The target is a response regulator receiver protein from Cyanobacteriota.

Target sequence: MMRMEVFLLSRLDCLMNSVPPKAVTNVNRILVVDDLPDNSFLLQTVLENEGYQVEVADNGYVALEKIASHLPDLVLLDVMMPEMNGFEVTRRIRQNVSLPFIPILLVTGYSEPTPADGFDAGADGFIRKPIDFDDLLNRVQTILQPKQLIDP

Starting minibinder sequence: PSEEEEIERLSERAVEILEEVKRSGEITQAQNNELFEIISKLLKMKVGGKLEMKSKNHVQFIREVKGKEIWDQAKSPRSLFLLYSALLMLVLKH

Predicted complex (target, then binder):
């Protein structure tokens, strides 16, 4: 049972890694912030298959710690989290004078706040649920445009 | 024939179909229907939530979290392949 799951997971991983990524050839780091493990797992799985390096934070406090220590190129940030929501995380990132500009995409539910509230907090865009993975990947690619001219 | 044996059989069949889809670069209606049925059953057995077929090739993964419905979707062959593969991986890690 454990042995079969390991073999099947290995076959899936190999299969997923053979899908041509739409992402650029350089390495971009994405931080996914979501308090729900299944959400972050699905996003991480899809984004890693597209060639991005992905880290996960399960709350706003861990997200801020990881941003300070492992500067990401993009943050995908769920809005509705307990204790510190995505708007508050965004504000703290924007208020931190030690951080460079980091693109932030907020992930919002069906009936949640409008884009104006997210832009007031300093976000660069929104992904509204339900997540369309084709739209997600295009939005990420657009924001992470191009770093190849800076490579020393 | 235990529940564990049925999960193993369904999971292996889903992997086989996904391998066929990868080789062809396309997903047929028959493959999509079979993947939909297999993954729906596996989710019910191991994870929770449900798949919903909104149209010929438009699939949503729907679950209730914090009293709210969350649903992810896929329509293109590439996004369907990725969604089914990611959901199967989720099943197997549970």
């Amino acid at each position: 049972m454990m042995r079969m799951e390991v073999f099947l997971l290995s076959r899936l991983d190999c299969l997923m890694n053979s899908v041509p990524p739409k992402a650029v050839t350089n390495v971009n780091r994405i931080l996914v912030v979501d308090d729900l493990p299944d959400n972050s797992f699905l996003l991480q799985t899809v984004l890693e298959n597209e060639g991005y390096q992905v880290e996960v934070a399960d709350n706003g406090y861990v997200a801020l710690e990881k941003i300070a220590s492992h500067l990401p190129d993009l943050v995908l940030l769920d809005v509705m989290m307990p204790e510190m929501n995505g708007f508050e995380v965004t504000r703290r990132i924007r208020q931190n004078v030690s951080l460079p500009f980091i693109p932030i995409l907020l992930v919002t539910g069906y009936s949640e706040p409008t884009p104006a509230d997210g832009f007031d907090a300093g976000a660069d865009g929104f992904i509204r649920k339900p997540i369309d993975f084709d739209d997600l990947l295009n939005r990420v690619q657009t924001i992470l445009q191009p770093k190849q001219l800076i490579d020393p | 024939p235990s529940e564990e044996e049925e999960i193993e059989r369904l999971s292996e069949r889903a992997v086989e179909i996904l391998e066929e889809v990868k080789r062809s670069g396309e997903i047929t209606q028959a493959q999509n229907n079979e993947l939909f049925e297999i993954i729906s059953k596996l989710l019910k057995m191991k994870v929770g939530g449900k798949l919903e077929m909104k149209s010929k090739n438009h699939v949503q993964f729907i679950r209730e979290v914090k009293g709210k419905e969350i649903w992810d979707q896929a329509k293109s062959p590439r996004s369907l392949f990725l969604l089914y593969s990611a959901l199967l991986m989720l099943v197997l890690k549970h």

All structures and binding effects here are computed predictions that only experiments could confirm.

## Candidate 1

What happens on changing binder glutamine 60 to methionine and leucine 92 to proline? Gln60 only grazes target Pro130, while Leu92, in helix 3, rests against target Glu5, Leu8 and Leu9.

Predicted affinity falls sharply, and the starting design remains the current lead. No reliable bound arrangement emerges. Proline probably distorts the helix and removes hydrophobic contact, though its effect is not isolated.

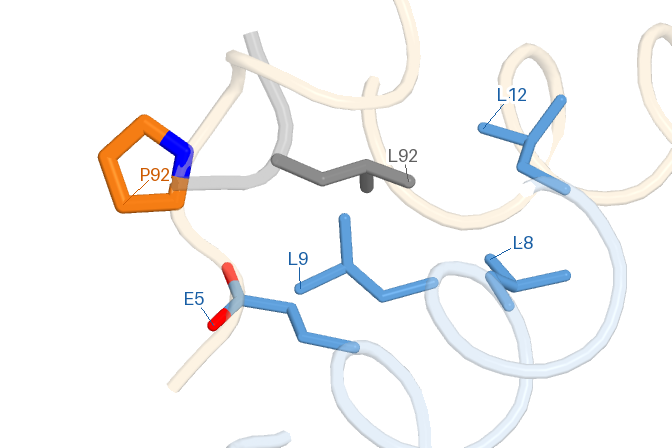
Leucine 92 to proline, overlaid on the earlier pose, with the old side chain gray, the new one orange, and target Glu5, Leu8, Leu9 and Leu12 blue. The close-ups each come from a single predicted structure, whose polar contacts are dashed; the text counts only contacts that most of the models share.

## Candidate 2

What about alanine 86 to serine with leucine 92 to lysine? Both sit in binder helix 3, Ala86 against target Thr45 and Leu92 against target Glu5, Leu8 and Leu9.

The pair is predicted to impair binding and is dropped. The binder's placement becomes uncertain. Polar groups may be costly on this largely nonpolar face, even with target Glu5 near the lysine.

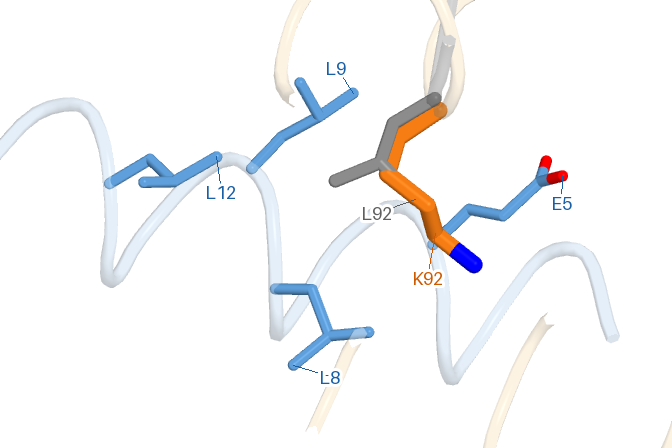
Leucine 92 to lysine, overlaid on the earlier pose beside target Glu5, Leu8, Leu9 and Leu12.

## Candidate 3

How does the binder respond to phenylalanine 81 to isoleucine and leucine 82 to histidine? Early in helix 3, Phe81 touches target Leu15 and Val19, and Leu82 touches target Val46 and Asn49.

The modelled interaction gets weaker, so the current lead stays. There is no dependable pose to inspect. Isoleucine may cover less surface than the ring, and histidine may suit target Val46 poorly.

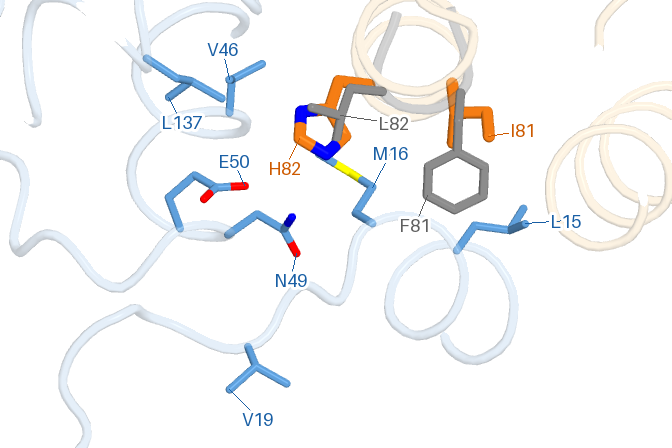
Phenylalanine 81 to isoleucine and leucine 82 to histidine, near target Leu15, Val19, Val46 and Asn49.

## Candidate 4

What follows from lysine 68 to methionine and arginine 78 to glutamate? Binder Lys68, in strand 3, brushes target Met80, while Arg78, in helix 3, forms a salt bridge with target Glu50.

Predicted affinity is about unchanged, and neither mutation is kept. Neither new residue holds a steady target contact, and the binder shifts, losing contacts with target Leu36, Leu42 and Pro130. The contacts do not explain why these losses cost so little.

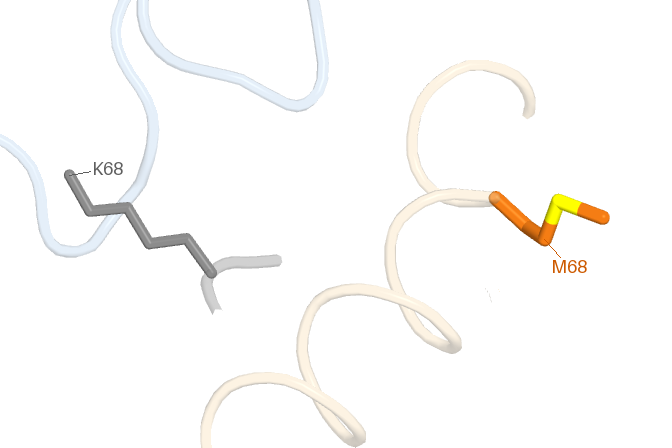
Lysine 68 to methionine, with the old binder overlaid on the new pose and no target residue close enough to draw.

## Candidate 5

What do lysine 22 to leucine and phenylalanine 81 to aspartate do? Binder Lys22, in helix 1, lies against target Leu15, Ser18 and Val19, sharing the leucine and valine with binder Phe81.

They are expected to reduce affinity greatly and are discarded. No convincing complex is predicted. A likely cause is placing a charged carboxylate where an aromatic ring covered hydrophobic side chains, although Leu22 could contribute.

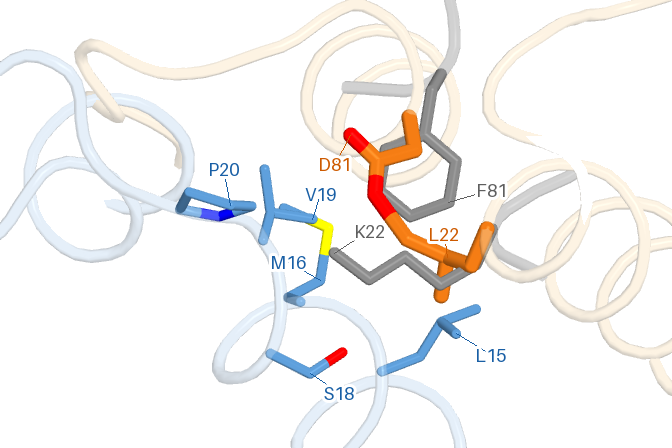
Lysine 22 to leucine and phenylalanine 81 to aspartate, overlaid on the earlier pose near target Leu15, Met16, Ser18 and Val19.

## Candidate 6

How do leucine 18 to serine and serine 85 to arginine fare? Binder Leu18, in helix 1, just reaches target Leu12 and Leu15, and Ser85, in helix 3, sits against target Met16.

This candidate is far inferior by the score and is set aside. Its binding position is unresolved. Arginine may be too bulky beside target Met16, and losing Leu18 may loosen the binder's own packing.

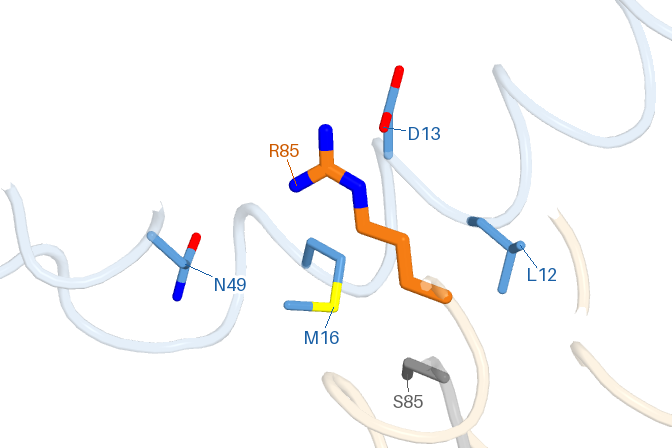
Serine 85 to arginine, near target Leu12, Asp13, Met16 and Asn49.

## Candidate 7

What comes of leucine 88 to tyrosine and lysine 93 to arginine? These binder helix 3 residues contact target Leu12 and Phe41, respectively.

Predicted affinity falls, leaving the current lead in place. The new contacts cannot be assigned reliably. Since arginine preserves the charge, crowding by the tyrosine ring is a plausible but unproven explanation.

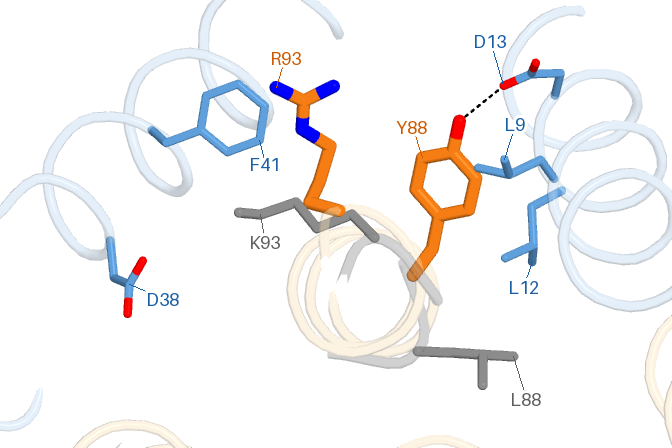
Leucine 88 to tyrosine and lysine 93 to arginine, near target Leu9, Leu12, Asp38 and Phe41.

## Candidate 8

What is the effect of valine 65 to arginine with arginine 78 to lysine? Binder Val65, in strand 2, touches target Leu36, and Arg78 pairs with target Glu50.

Predicted affinity rises sharply, and this becomes the current lead. Arg65 has no stable target contact, while Lys78 lies against target Asp134. The binder repositions: its Asn57 hydrogen-bonds to target Asn39, and its His58 touches target Leu42 and hydrogen-bonds to the backbone of target Ile131. Earlier contacts with target Val19, Leu42 and Pro130 disappear. The gain may come from this new seating, and neither mutation can be credited alone.

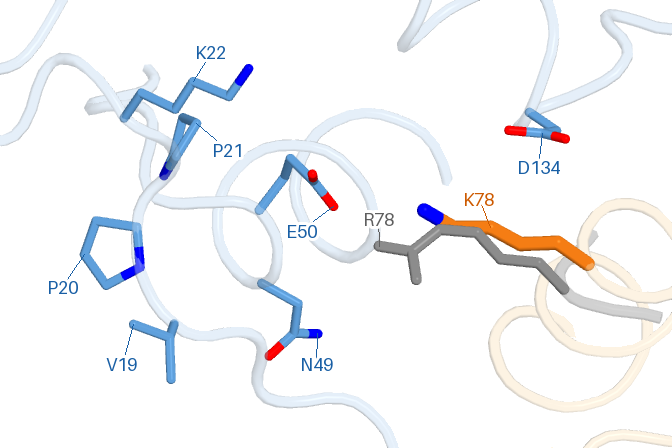
Arginine 78 to lysine, near target Asn49, Glu50 and Asp134.

## Candidate 9

What about aspartate 72 to tyrosine and glutamine 73 to glutamate? In the current lead, neither of these strand 3 residues contacts the target consistently.

The pair is predicted to improve binding and joins the current lead. Tyr72 hydrogen-bonds to the side chain and backbone of target Asn39 and nestles among target Leu42, Leu43, Ile131 and Phe133. Glu73 touches target Pro130 and Asp132, despite the latter's like charge, and forms backbone hydrogen bonds with target Ile131 and Phe133.

The pose shifts again, trading the contacts of binder Asn57 and His58 for those of Phe61, Arg63 and Arg65 with target Leu42, Asp38 and Leu36, respectively. Better seating of strand 3 probably helps, as may removing the negative charge at 72.

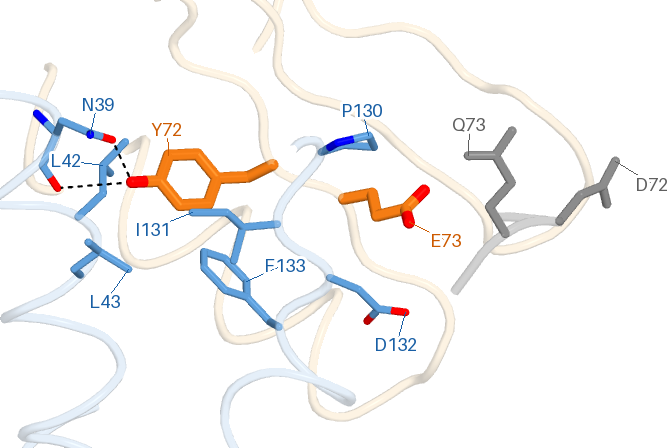
Aspartate 72 to tyrosine and glutamine 73 to glutamate, with the old binder overlaid on the new pose, near target Asn39, Leu42, Ile131, Asp132 and Phe133.

## Candidate 10

How do glutamate 12 to leucine and leucine 83 to proline affect the binder? Its Glu12, in helix 1, touches target Leu8, and its Leu83, in helix 3, touches target Phe133.

The modelled interaction weakens, and both are dropped. Each position keeps its partner, and binder Met89 gains target Met16. However, binder Tyr72 loses its packing against target Asn39, Lys75 its salt bridge to target Asp132, and Ser76 its hydrogen bond to target Asp134. Proline may disturb helix 3 and the preceding loop.

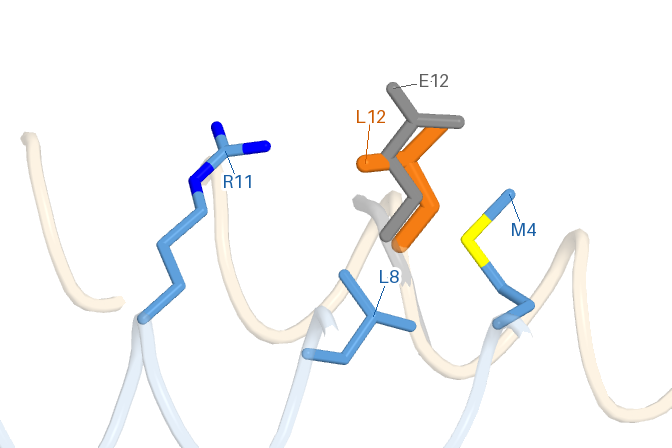
Glutamate 12 to leucine, near target Met4, Leu8 and Arg11.

## Candidate 11

What results from valine 47 to isoleucine and alanine 86 to arginine? Binder Val47, in helix 2, skims target Asp38, while Ala86 sits against target Thr45.

The candidate is inferior by the score and is not kept. Ile47 makes no lasting target contact, while Arg86 reaches target Met16, Val46 and Phe133. Polar links form to target Asp132 and Asp134, but binder Phe61 loses target Leu42, and Tyr72 loses target Leu43 and the Asn39 backbone. The long arginine may disrupt a close fit.

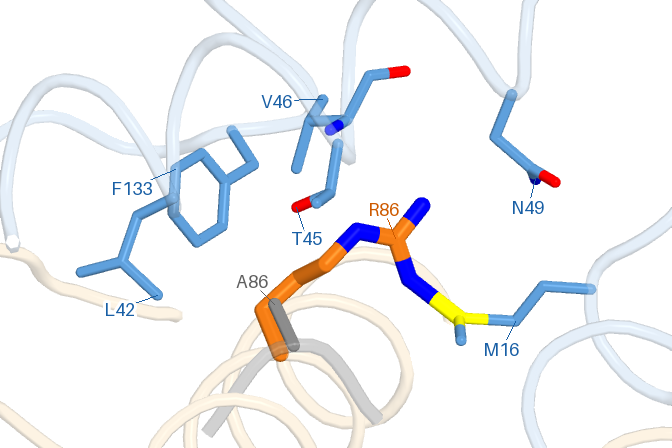
Alanine 86 to arginine, near target Met16, Thr45, Val46 and Phe133.

## Candidate 12

What happens with valine 15 to leucine and alanine 86 to phenylalanine? Binder Val15, in helix 1, contacts target Arg11, and Ala86 contacts target Thr45.

Predicted affinity falls steeply, so the current lead stands. Leu15 spreads over target Leu8, Arg11 and Leu12, and Phe86 meets target Phe41 and Leu42. Despite other gains, binder Phe61 again loses target Leu42, Tyr72 loses the target Asn39 backbone, and Phe81 loses target Met16. The recurring losses suggest that bulk at 86 displaces neighboring contacts.

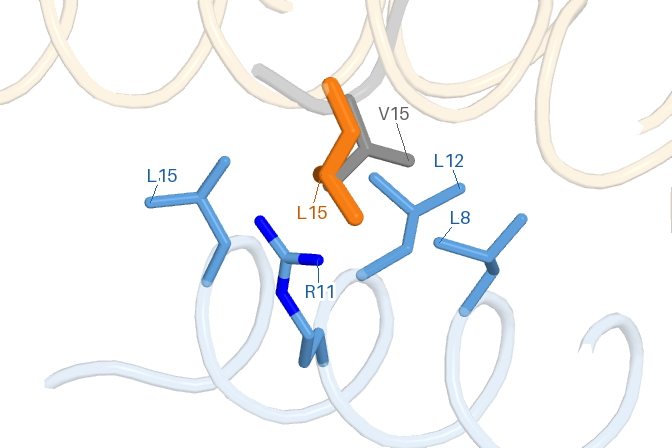
Valine 15 to leucine, near target Leu8, Arg11, Leu12 and Leu15.

## Candidate 13

How do glutamate 16 to arginine and leucine 83 to isoleucine compare? Binder Glu16, in helix 1, lightly contacts target Arg11, and Leu83 rests on target Phe133.

The modelled interaction is essentially the same, and neither is adopted. Both contacts persist. Position 16 is probably too peripheral for its charge to matter much, while isoleucine preserves hydrophobic packing at 83.

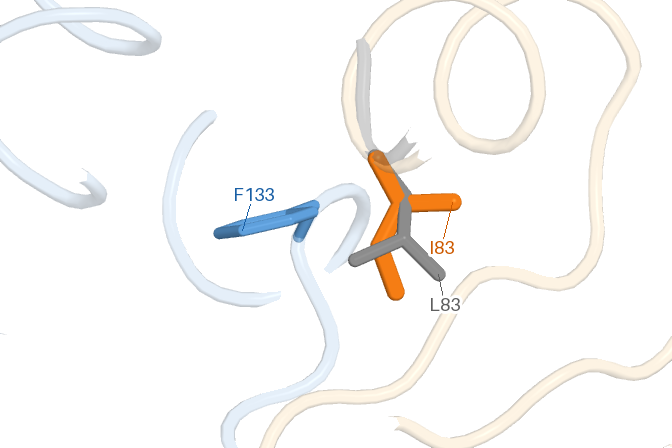
Leucine 83 to isoleucine, beside target Phe133.

## Candidate 14

What follows from tyrosine 72 to asparagine and histidine 94 to arginine? Binder Tyr72 hydrogen-bonds to target Asn39 and touches target Leu42, Leu43, Ile131 and Phe133, while the terminal His94 grazes target Asp38.

Predicted affinity holds about level, and the current lead is retained. Asn72 keeps only target Phe133, Arg94 forms a salt bridge with target Asp38, and binder Lys93 gains target Leu9. These gains may offset the loss, or tyrosine may matter less than its contacts suggest.

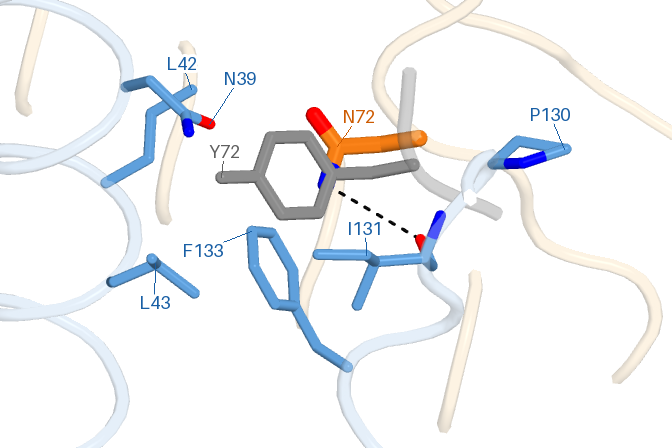
Tyrosine 72 to asparagine, near target Asn39, Leu42, Leu43, Ile131 and Phe133.

## Candidate 15

What do methionine 53 to arginine and leucine 82 to arginine do? Binder Met53, in strand 1, has no regular target partner, while Leu82 touches target Met16, Val46 and Asn49.

Little change in affinity is expected, and neither is carried forward. Arg53 remains unengaged, while Arg82 forms salt bridges with target Glu50 and Asp134 and touches target Phe133 and Leu137. The new charge pairs may balance contacts lost by binder Phe61 and Tyr72.

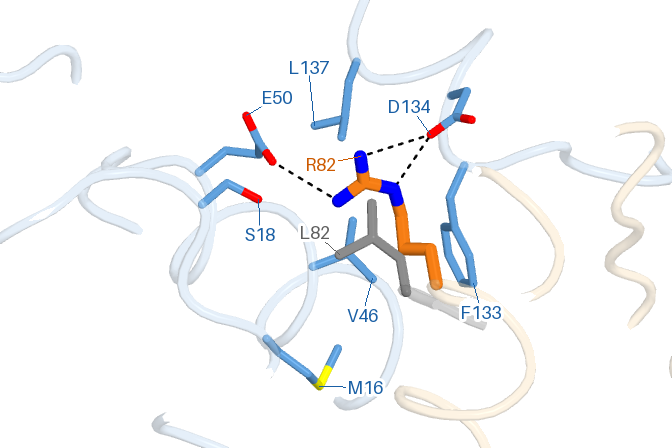
Leucine 82 to arginine, near target Val46, Glu50, Phe133, Asp134 and Leu137.

## What the predictions favor

Candidate 9 is the best design overall, with a confidently modelled interface and far higher predicted affinity than the start. It carries valine 65 to arginine, aspartate 72 to tyrosine, glutamine 73 to glutamate and arginine 78 to lysine.

Final sequence: PSEEEEIERLSERAVEILEEVKRSGEITQAQNNELFEIISKLLKMKVGGKLEMKSKNHVQFIRERKGKEIWYEAKSPKSLFLLYSALLMLVLKH

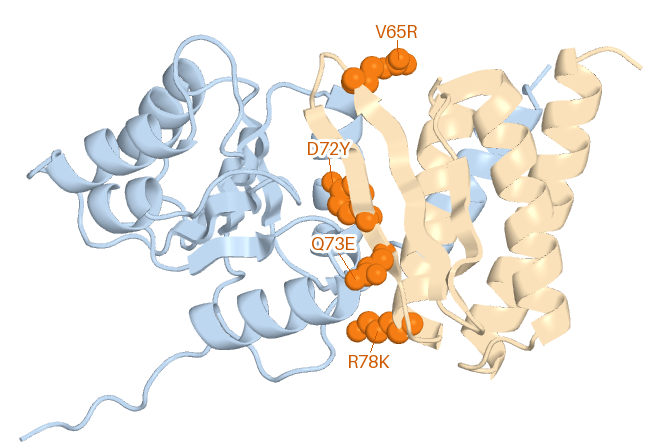
The final complex, with the target pale blue, the binder pale orange and side chains that differ from the start as orange spheres.

The predictions favor an intact, largely hydrophobic binder helix 3. Its Phe81, Leu88, Met89 and Leu92 cover the target helix from Leu8 to Met16, while its Leu87 and Leu90 meet target Leu42. Small side chains appear to suit binder positions 85 and 86. Position 83 accepts leucine or isoleucine against target Phe133, and 82 accepts leucine or an arginine that reaches nearby acids.

They also favor binder strand 3 pairing with the backbone of target Ile131 and Phe133, with Glu73 and a neutral residue at 72, not necessarily aromatic. Arg65 and Lys78 are favored as a pair. In the final model, binder Arg63, Lys68, Lys75 and Lys78 meet target acids, and binder Ser76 and Ser79 hydrogen-bond to target Asp134.

The predictions argue against proline in helix 3, bulk at 85, 86 or 88, and charge at 81 or 92. Because every mutation came with a partner, these preferences at single positions remain inferences.